Mutating a helical minibinder against a bacterial cyclophilin-like domain

The binder covered a patch of strands and loops on its target, a bacterial cyclophilin-like domain-containing protein. Tyrosines, a tryptophan and a phenylalanine offered nonpolar surface there, interspersed with acidic and other polar residues, along with a lysine and an arginine. All structures and effects described here were predicted by computation, and none was checked by experiment.

Target sequence: MNKLIITFMICFFSIVSYAKDNQTMTDVQIKLIMNDKIVTATLVDNETTRDFIKLLPLNLTLEDYANTEKISNLPKKLSTKGVPAGYTPSKGDIAYYAPWGNLAIFHKNFSYSRGLVILAKLDSDIELFEVQGSINVKIELIK

Starting binder, 83 residues: DEDEEIEATFERVENEAEKLARQVIAEKDPKGRLALMRRMLKVYNLGIAFLAARADSNELARRFLKQLRKARAELKAAIEASQ

Predicted starting complex, target first:
């Protein structure tokens, strides 16, 4: 009787531990304020995102990088403990690039990148980040 | 780990530069081609800056730095020839 209950608890604990590595969309949003325009993004829950929101509110100057993204350095490196080694970004993703310590906003898809960590997905208005040139943005946590 | 960041940086720079190079080859408008080549230059410059900061103490950074500098020099020559 007791051995069967203990075996069940061990199996259940292993399943829960495995599930902790999954990255999940939240209902928590940030806003990106660019002059008179406000764009929202929905956070993905992971260790890096939890570290990122501690920096907010944040004023950044986003610069063009390649033909795929806007980037800005962050004031400090974020923890990547427990996150996947990398991922394949999609148009509208807000990510952290660990090797350089920068925020990246993708306005086009790109290939798998080691060291890239998803933080959030833009809810709309991705085309605002396609315009060439620097963009000043203030990022704030909503709630 | 520093070596992992150096490898990741080199891989990203090479992949982005390759994608841009394909776009340069496909672009028929000379002004558009030049703009793409200048974006390639930025990709190399950022990777080179990252590697150069580590080259005194890291052999892998030194090896990749030499490769990126050579590629950047060839790109600069191509930009000059197109003006």
């Amino acid at each position: 009787m007791n051995k069967l209950i203990i075996t069940f608890m061990i199996c259940f604990f292993s399943i829960v531990s495995y599930a902790k590595d999954n990255q999940t969309m939240t209902d928590v949003q940030i806003k990106l304020i660019m002059n008179d325009k406000i764009v929202t993004a929905t956070l993905v829950d992971n260790e890096t995102t939890r570290d990122f929101i501690k920096l907010l509110p944040l004023n950044l100057t986003l610069e063009d990088y390649a033909n795929t993204e806007k980037i800005s350095n962050l004031p400090k490196k974020l923890s990547t403990k427990g996150v996947p080694a990398g991922y394949t970004p999609s148009k509208g993703d807000i990510a952290y690039y660990a090797p350089w310590g920068n925020l990246a906003i993708f306005h086009k898809n790109f290939s798998y990148s080691r060291g890239l960590v998803i933080l959030a997905k833009l809810d709309s208005d991705i085309e605002l980040f396609e315009v060439q040139g620097s963009i000043n943005v203030k990022i704030e946590l909503i709630k | 780990d520093e070596d992992e960041e150096i490898e990741a940086t080199f891989e990203r720079v090479e992949n982005e530069a390759e994608k841009l190079a394909r776009q340069v080859i496909a672009e028929k408008d000379p002004k558009g081609r030049l703009a793409l080549m200048r974006r390639m230059l930025k990709v190399y410059n950022l990777g080179i800056a990252f590697l150069a900061a580590r080259a005194d103490s890291n052999e892998l950074a030194r090896r990749f730095l030499k490769q990126l500098r050579k590629a950047r020099a060839e790109l600069k020559a191509a930009i000059e020839a197109s003006q």

Two binder helices formed the interface. Helix 1 ran from target K77 and R114, past Y97, W100 and E69, to A66, N67 and F110. Helix 2 lay against target Y65, A66, P99 and W100. Each mutant was made from the best design so far, called the reference, and compared with it.

V43L enlarged a helix 2 valine that rested against target Y65 and A66. The modelled interface deteriorated sharply, and valine stayed. The mutant could not be placed reliably on the target, so there were no new contacts to read. Leucine may have been too long for the space beside these two residues.

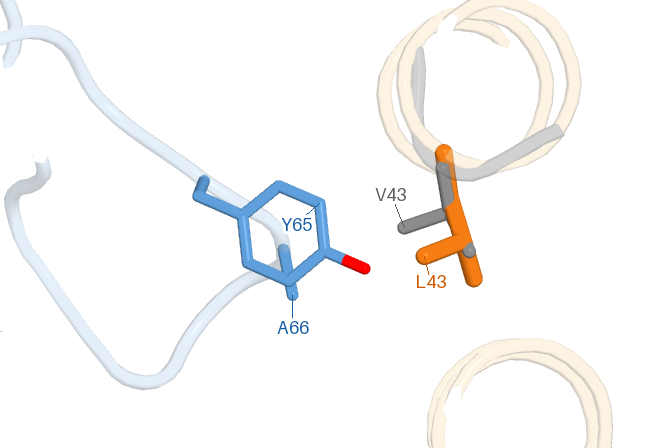
V43L overlaid on the reference pose, with the old side chain in gray, the new one in orange and target Y65 and A66 in blue. Dashes in these pictures mark polar contacts in a single prediction; the discussion ignores those that don't recur across predictions.

V13W put a large aromatic side chain on helix 1, where valine had touched target W100. This mutant was far inferior by the score and was dropped. No dependable binding geometry emerged. Two tryptophans can pack together when there is room, but the gap here probably could not take a second indole ring.

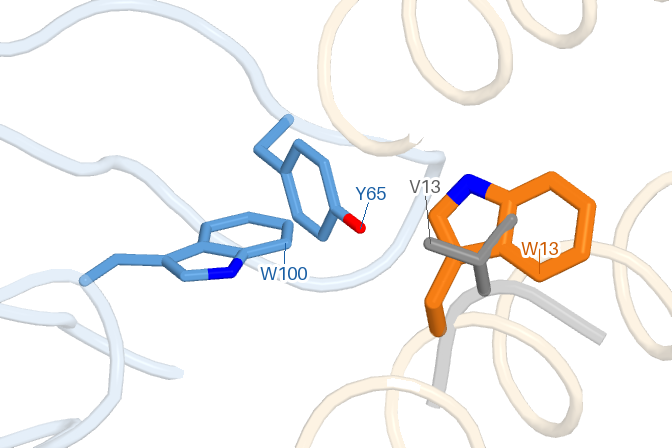
V13W overlaid on the reference pose, near target Y65 and W100.

L46M replaced a helix 2 leucine that lay against target Y65 and W100. The mutation was computed to be favorable, and the mutant became the reference. Methionine kept both aromatic partners and also reached target I71. Its unbranched, flexible chain probably extended further into this hydrophobic patch than the forked end of leucine could.

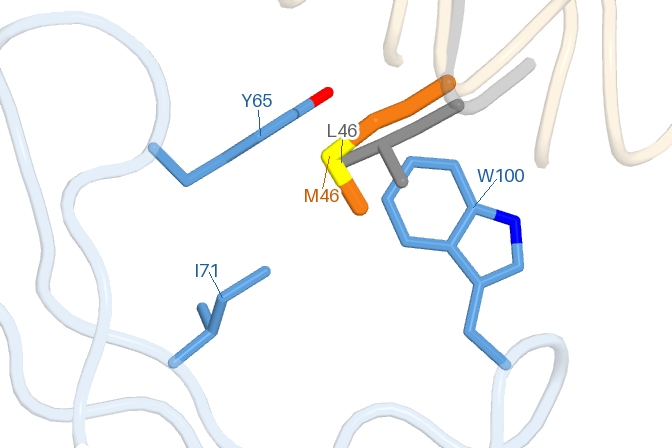
L46M with target Y65, I71 and W100.

V43I added a single carbon to the valine touching target Y65 and A66, preserving the branch next to the backbone. It was predicted to destabilize the complex severely and was not kept. The model found no trustworthy placement for this binder. Together with the leucine result, this suggested that the site had very little room to spare.

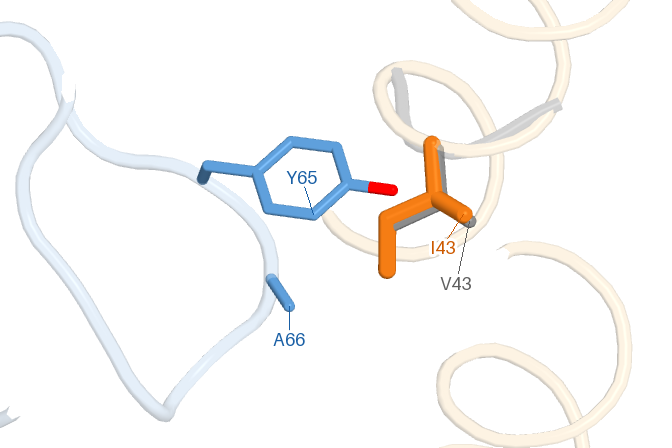
V43I overlaid on the reference pose, beside target Y65 and A66.

V43M offered a flexible, unbranched chain in place of the same valine against target Y65 and A66. The result was strongly unfavorable in the calculation, leaving the reference unchanged. Methionine held on to target Y65 but lost A66, while binder K42 gained a salt bridge to target E63. The new ion pair apparently could not make up for the loss of valine's compact fit.

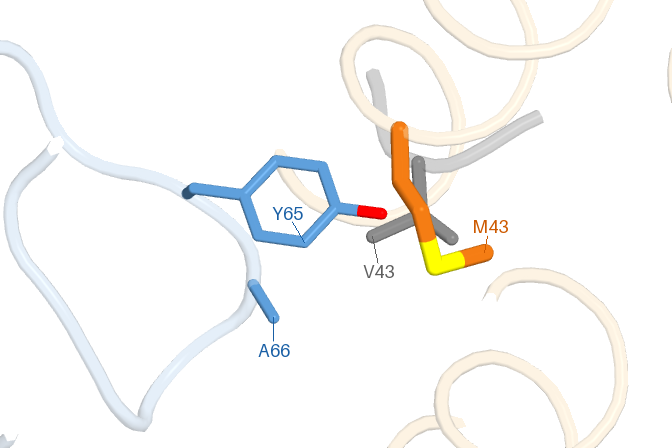
V43M beside target Y65 and A66.

L20F introduced an aromatic ring on helix 1 where leucine had leaned on target A66. By the score the mutant was far inferior, so leucine remained. Its position on the target was too uncertain for contacts to be assigned. A rigid ring may have been hard to accommodate so close to the target loop.

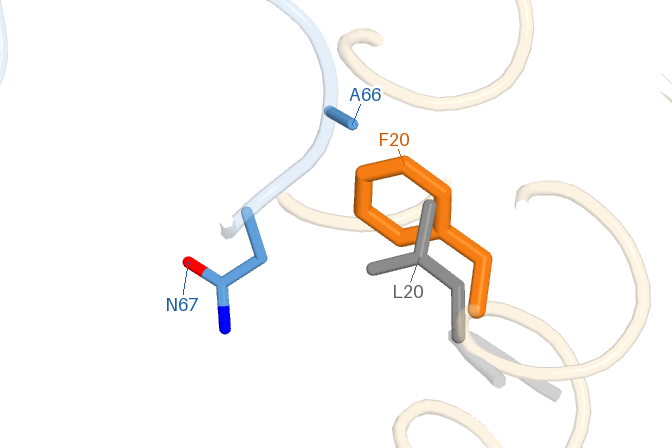
L20F near target A66 and N67.

E16H changed a helix 1 glutamate that contacted target Y65, A66 and F110, hydrogen-bonded to T68, and sat near the similarly charged E69. The modelled interface improved greatly, and H16 joined M46 in the reference. Histidine packed against target Y65, A66, T68 and F110 and made a hydrogen bond to E69, while binder L20 gained contact with target N67. The likely benefit was relief of charge repulsion by a side chain that still fitted the site and suited its polar groups.

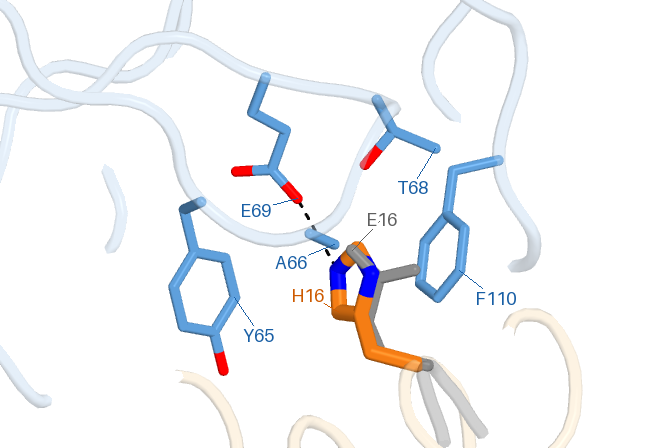
E16H among target Y65, A66, T68, E69 and F110.

K42A shortened a helix 2 lysine that donated a hydrogen bond to the backbone of target D64. This was predicted to destabilize the complex, and lysine was retained. Alanine made no persistent contact with the target. The long lysine side chain had probably helped to tether helix 2 to that strand.

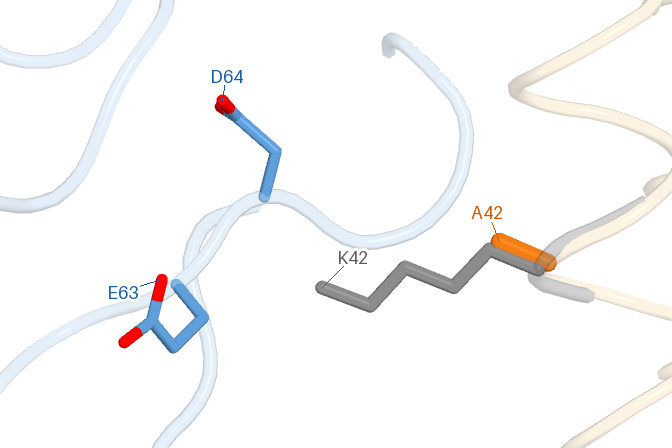
K42A near target E63 and D64.

L20F was made again in the reference that now carried H16, where leucine touched both target A66 and N67. The modelled interface deteriorated badly, and the mutant was set aside. Phenylalanine kept both contacts, but hydrogen bonds were lost from binder H16 to target E69 and from binder K19 to the backbone of target N109. The ring seemed to fit only by displacing its neighbors along helix 1.

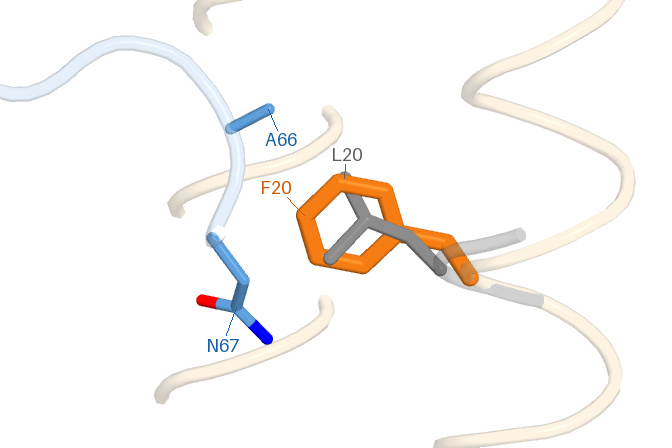
L20F in the H16 background, with target A66 and N67.

L20I kept the size of the leucine against target A66 and N67 but moved its branch closer to the backbone. The mutant was inferior by the score and was not carried forward. Isoleucine touched target A66 but no longer reached N67, suggesting that shape mattered here as well as volume and hydrophobicity.

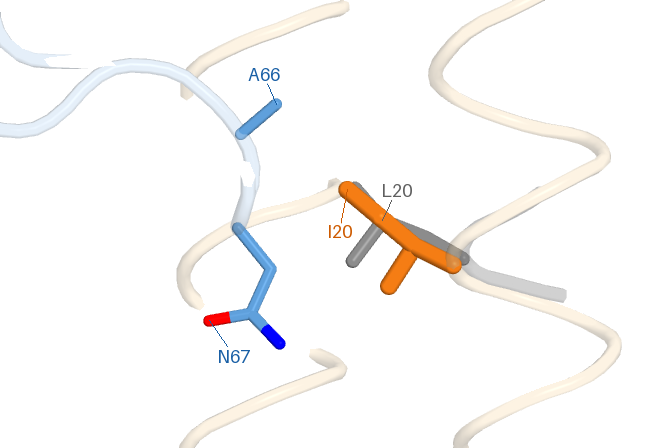
L20I beside target A66 and N67.

V43A trimmed the valine that sat on target Y65 and A66 to a methyl group. The change was computed to be highly unfavorable, and valine stayed. Alanine reached only target Y65. Elsewhere, binder V13 gained contact with target W100, and binder H16 traded packing against target T68 for a hydrogen bond to it. With both smaller and larger residues faring poorly, valine appeared to match this space closely.

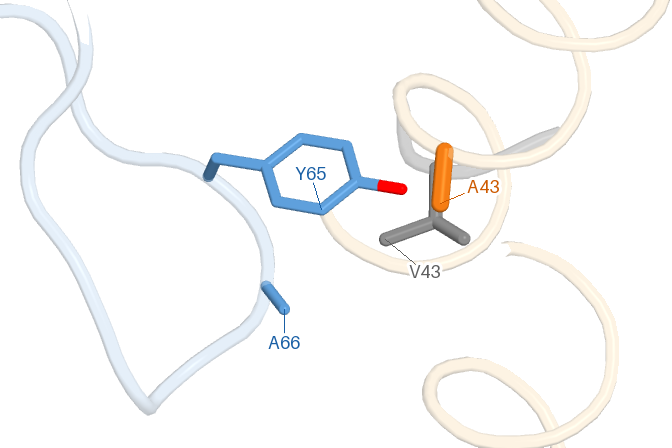
V43A beside target Y65 and A66.

F50V removed an aromatic ring from helix 2 that, in the reference, touched target W100. By the score the two designs were about level, and the reference kept phenylalanine. Valine also contacted target W100, and binder H16 switched from packing against target T68 to hydrogen bonding with it. A modest hydrophobic contact seemed sufficient at position 50.

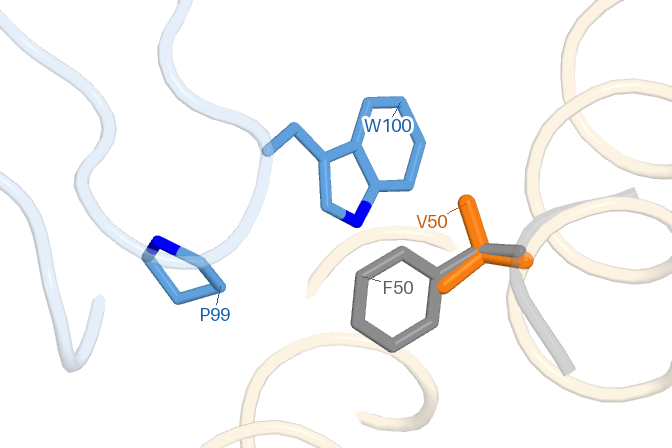
F50V with target P99 and W100.

H16A took away the ring that lay among target Y65, A66, T68 and F110 and hydrogen-bonded to E69. It was predicted to destabilize the complex greatly and was discarded. Alanine retained only target F110. New contacts appeared from binder V13 to target W100, along with hydrogen bonds from binder N15 and R39 to target S111 and N67, respectively. These apparently did not compensate for the emptied site, so merely avoiding a negative charge at position 16 was not enough.

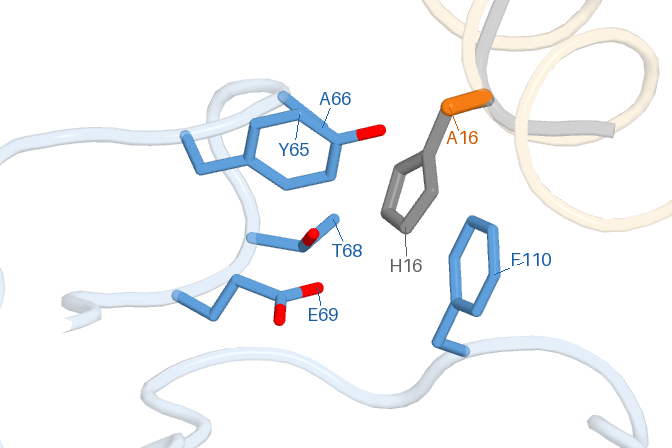
H16A among target Y65, A66, T68, E69 and F110.

L20Y placed a ring with a hydroxyl group where leucine met target A66 and N67. The mutant came out far inferior by the score, and the reference stood. Tyrosine kept both contacts and added a hydrogen bond to the backbone of target N67. However, binder H16 and K19 lost their hydrogen bonds to target E69 and N109, and binder R39 stopped packing against target D64. As with phenylalanine, the bulk probably disturbed the surrounding interface.

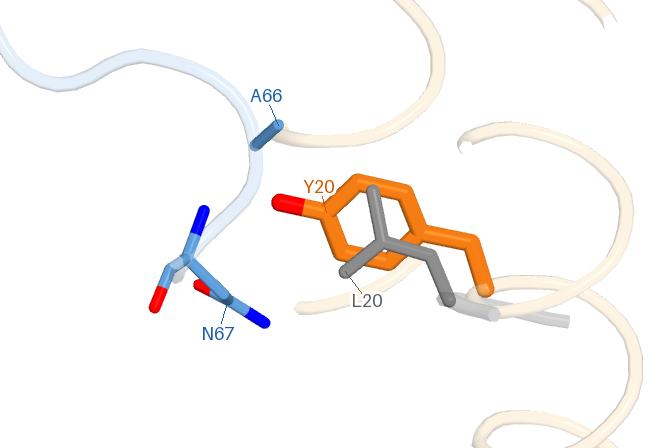
L20Y beside target A66 and N67.

H16M substituted a nonpolar chain of similar size for the histidine that touched target Y65, A66, T68 and F110 and bonded to E69. The modelled interface deteriorated steeply, so histidine remained. No reliable arrangement of the complex was obtained. Bulk alone seemed insufficient, perhaps because a side chain next to target T68 and E69 needed some polarity.

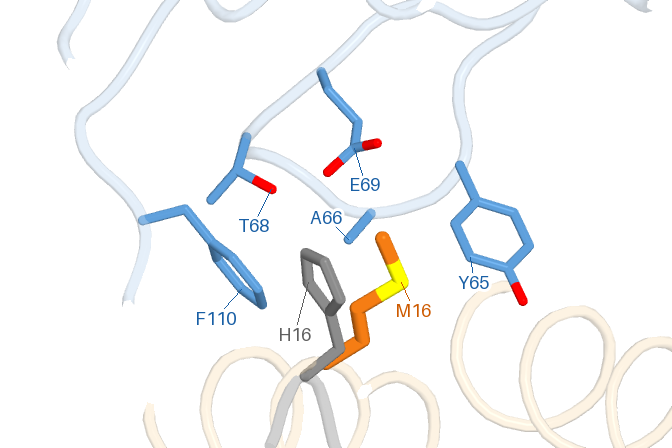
H16M with target Y65, A66, T68, E69 and F110.

K19R preserved the positive charge of a helix 1 lysine that hydrogen-bonded to the backbone of target N109 and lay along F110. The mutation was computed to be roughly neutral and was not adopted. Arginine kept target F110, added packing against T68 and hydrogen-bonded to N67 in place of N109. One polar contact appeared to substitute for the other.

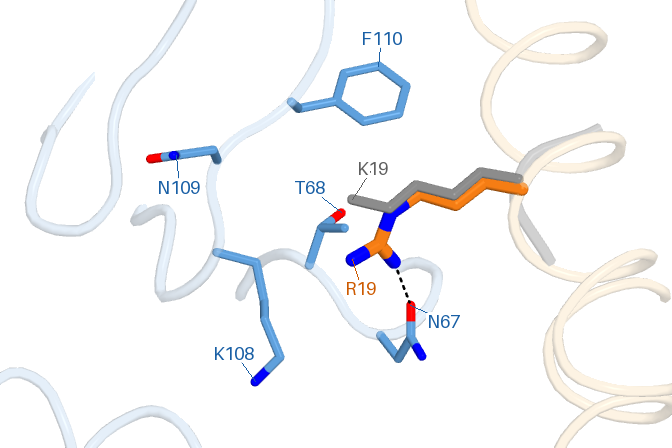
K19R with target N67, T68, K108, N109 and F110.

R39A cut back a helix 2 arginine that contacted target D64 and N67, formed a salt bridge with D64 and hydrogen-bonded to the backbone of A66. The mutant was superior by the score and became the reference. Alanine had no lasting contact with the target, and binder L20 lost its contact with target N67. The contacts did not explain the gain. Possibly the cost of immobilizing and desolvating arginine had outweighed its interactions.

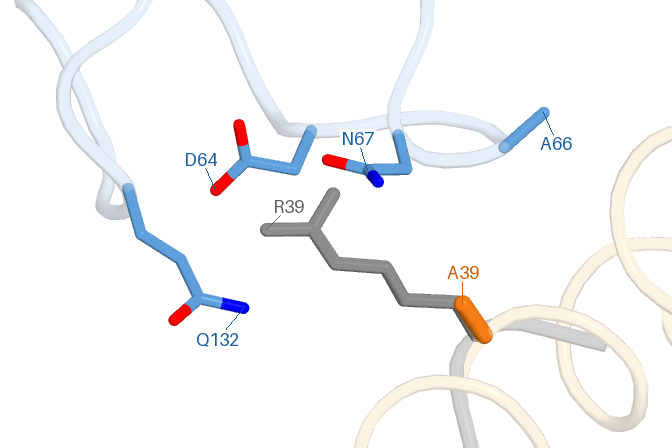
R39A with target D64, A66, N67 and Q132.

E7D shortened an acidic side chain early in helix 1 that formed a salt bridge with target R114. The modelled interface was essentially as good as before, and glutamate was kept. Aspartate preserved the salt bridge and added a backbone hydrogen bond to target R114. Binder R12 also gained a hydrogen bond to target S113, and binder V13 touched target W100. The flexible target arginine could probably pair with an acid of either length.

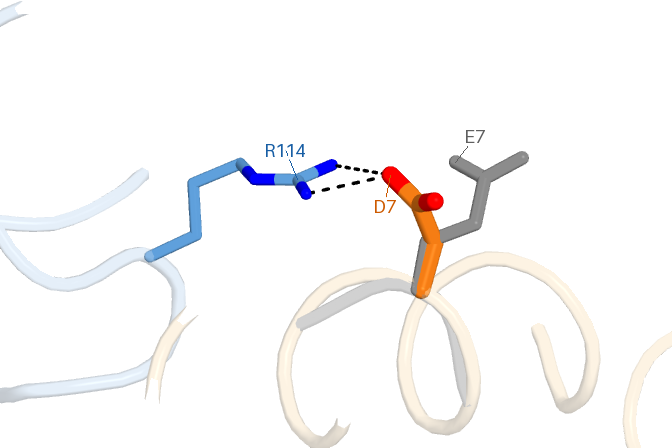
E7D beside target R114, with the reference binder overlaid on the mutant's pose.

H16N put a smaller, neutral amide in place of the histidine that contacted target Y65, A66, T68 and F110 and hydrogen-bonded to E69. Little change in the stability of the complex was predicted, and histidine stayed. Asparagine touched only target A66 and F110. Binder R12 gained packing against target Y65 and W100 and a hydrogen bond to N102, while binder Q23 lost its hydrogen bond to target N67. The bond from position 16 to target E69 therefore seemed dispensable in this background. A polar residue without negative charge may have been the main requirement, with binder R12 perhaps making up for lost packing.

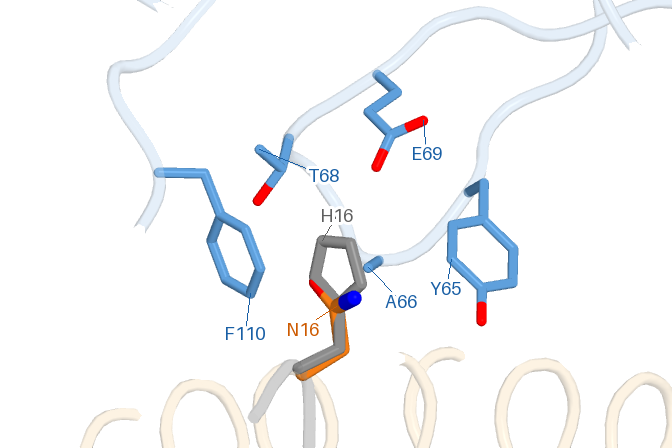
H16N among target Y65, A66, T68, E69 and F110.

The best design overall carried L46M, E16H and R39A. It was far superior to the starting binder by the score, and its interface was predicted with confidence.

Final binder sequence: DEDEEIEATFERVENHAEKLARQVIAEKDPKGRLALMRAMLKVYNMGIAFLAARADSNELARRFLKQLRKARAELKAAIEASQ

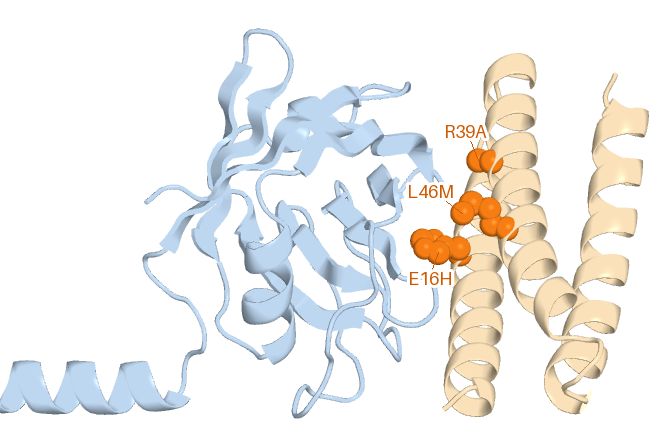
The whole final complex, with the target in pale blue, the binder in pale orange and the side chains from E16H, R39A and L46M as orange spheres.

Taken together, the predictions favored a close fit around target Y65 and A66. The largest gain came at binder position 16, where histidine suited the mixed aromatic and polar surroundings and asparagine did about as well. Glutamate beside target E69, a small alanine and a nonpolar methionine all fared much worse. Binder position 43 called for valine over every larger or smaller residue tried, and position 20 for leucine, with isoleucine unfavorable and aromatic rings much more so. Methionine was preferred to leucine at binder position 46, where it spanned target Y65, I71 and W100.

Around that core, the predictions favored keeping binder K42 on the backbone of target D64, yet preferred alanine to a well-connected arginine at position 39. They accepted lysine or arginine at binder position 19, phenylalanine or valine at 50, and either acid at 7. The final interface also held salt bridges from binder E5, E11 and R12 to target K77, R114 and E69, and hydrogen bonds from binder A8, T9 and Q23 to target Y97, W100 and N67, though no mutation tested their worth. The changes to avoid, by these predictions, were added bulk against the target's A66 loop and loss of the snug fit there, even when a new hydrogen bond or salt bridge came in exchange.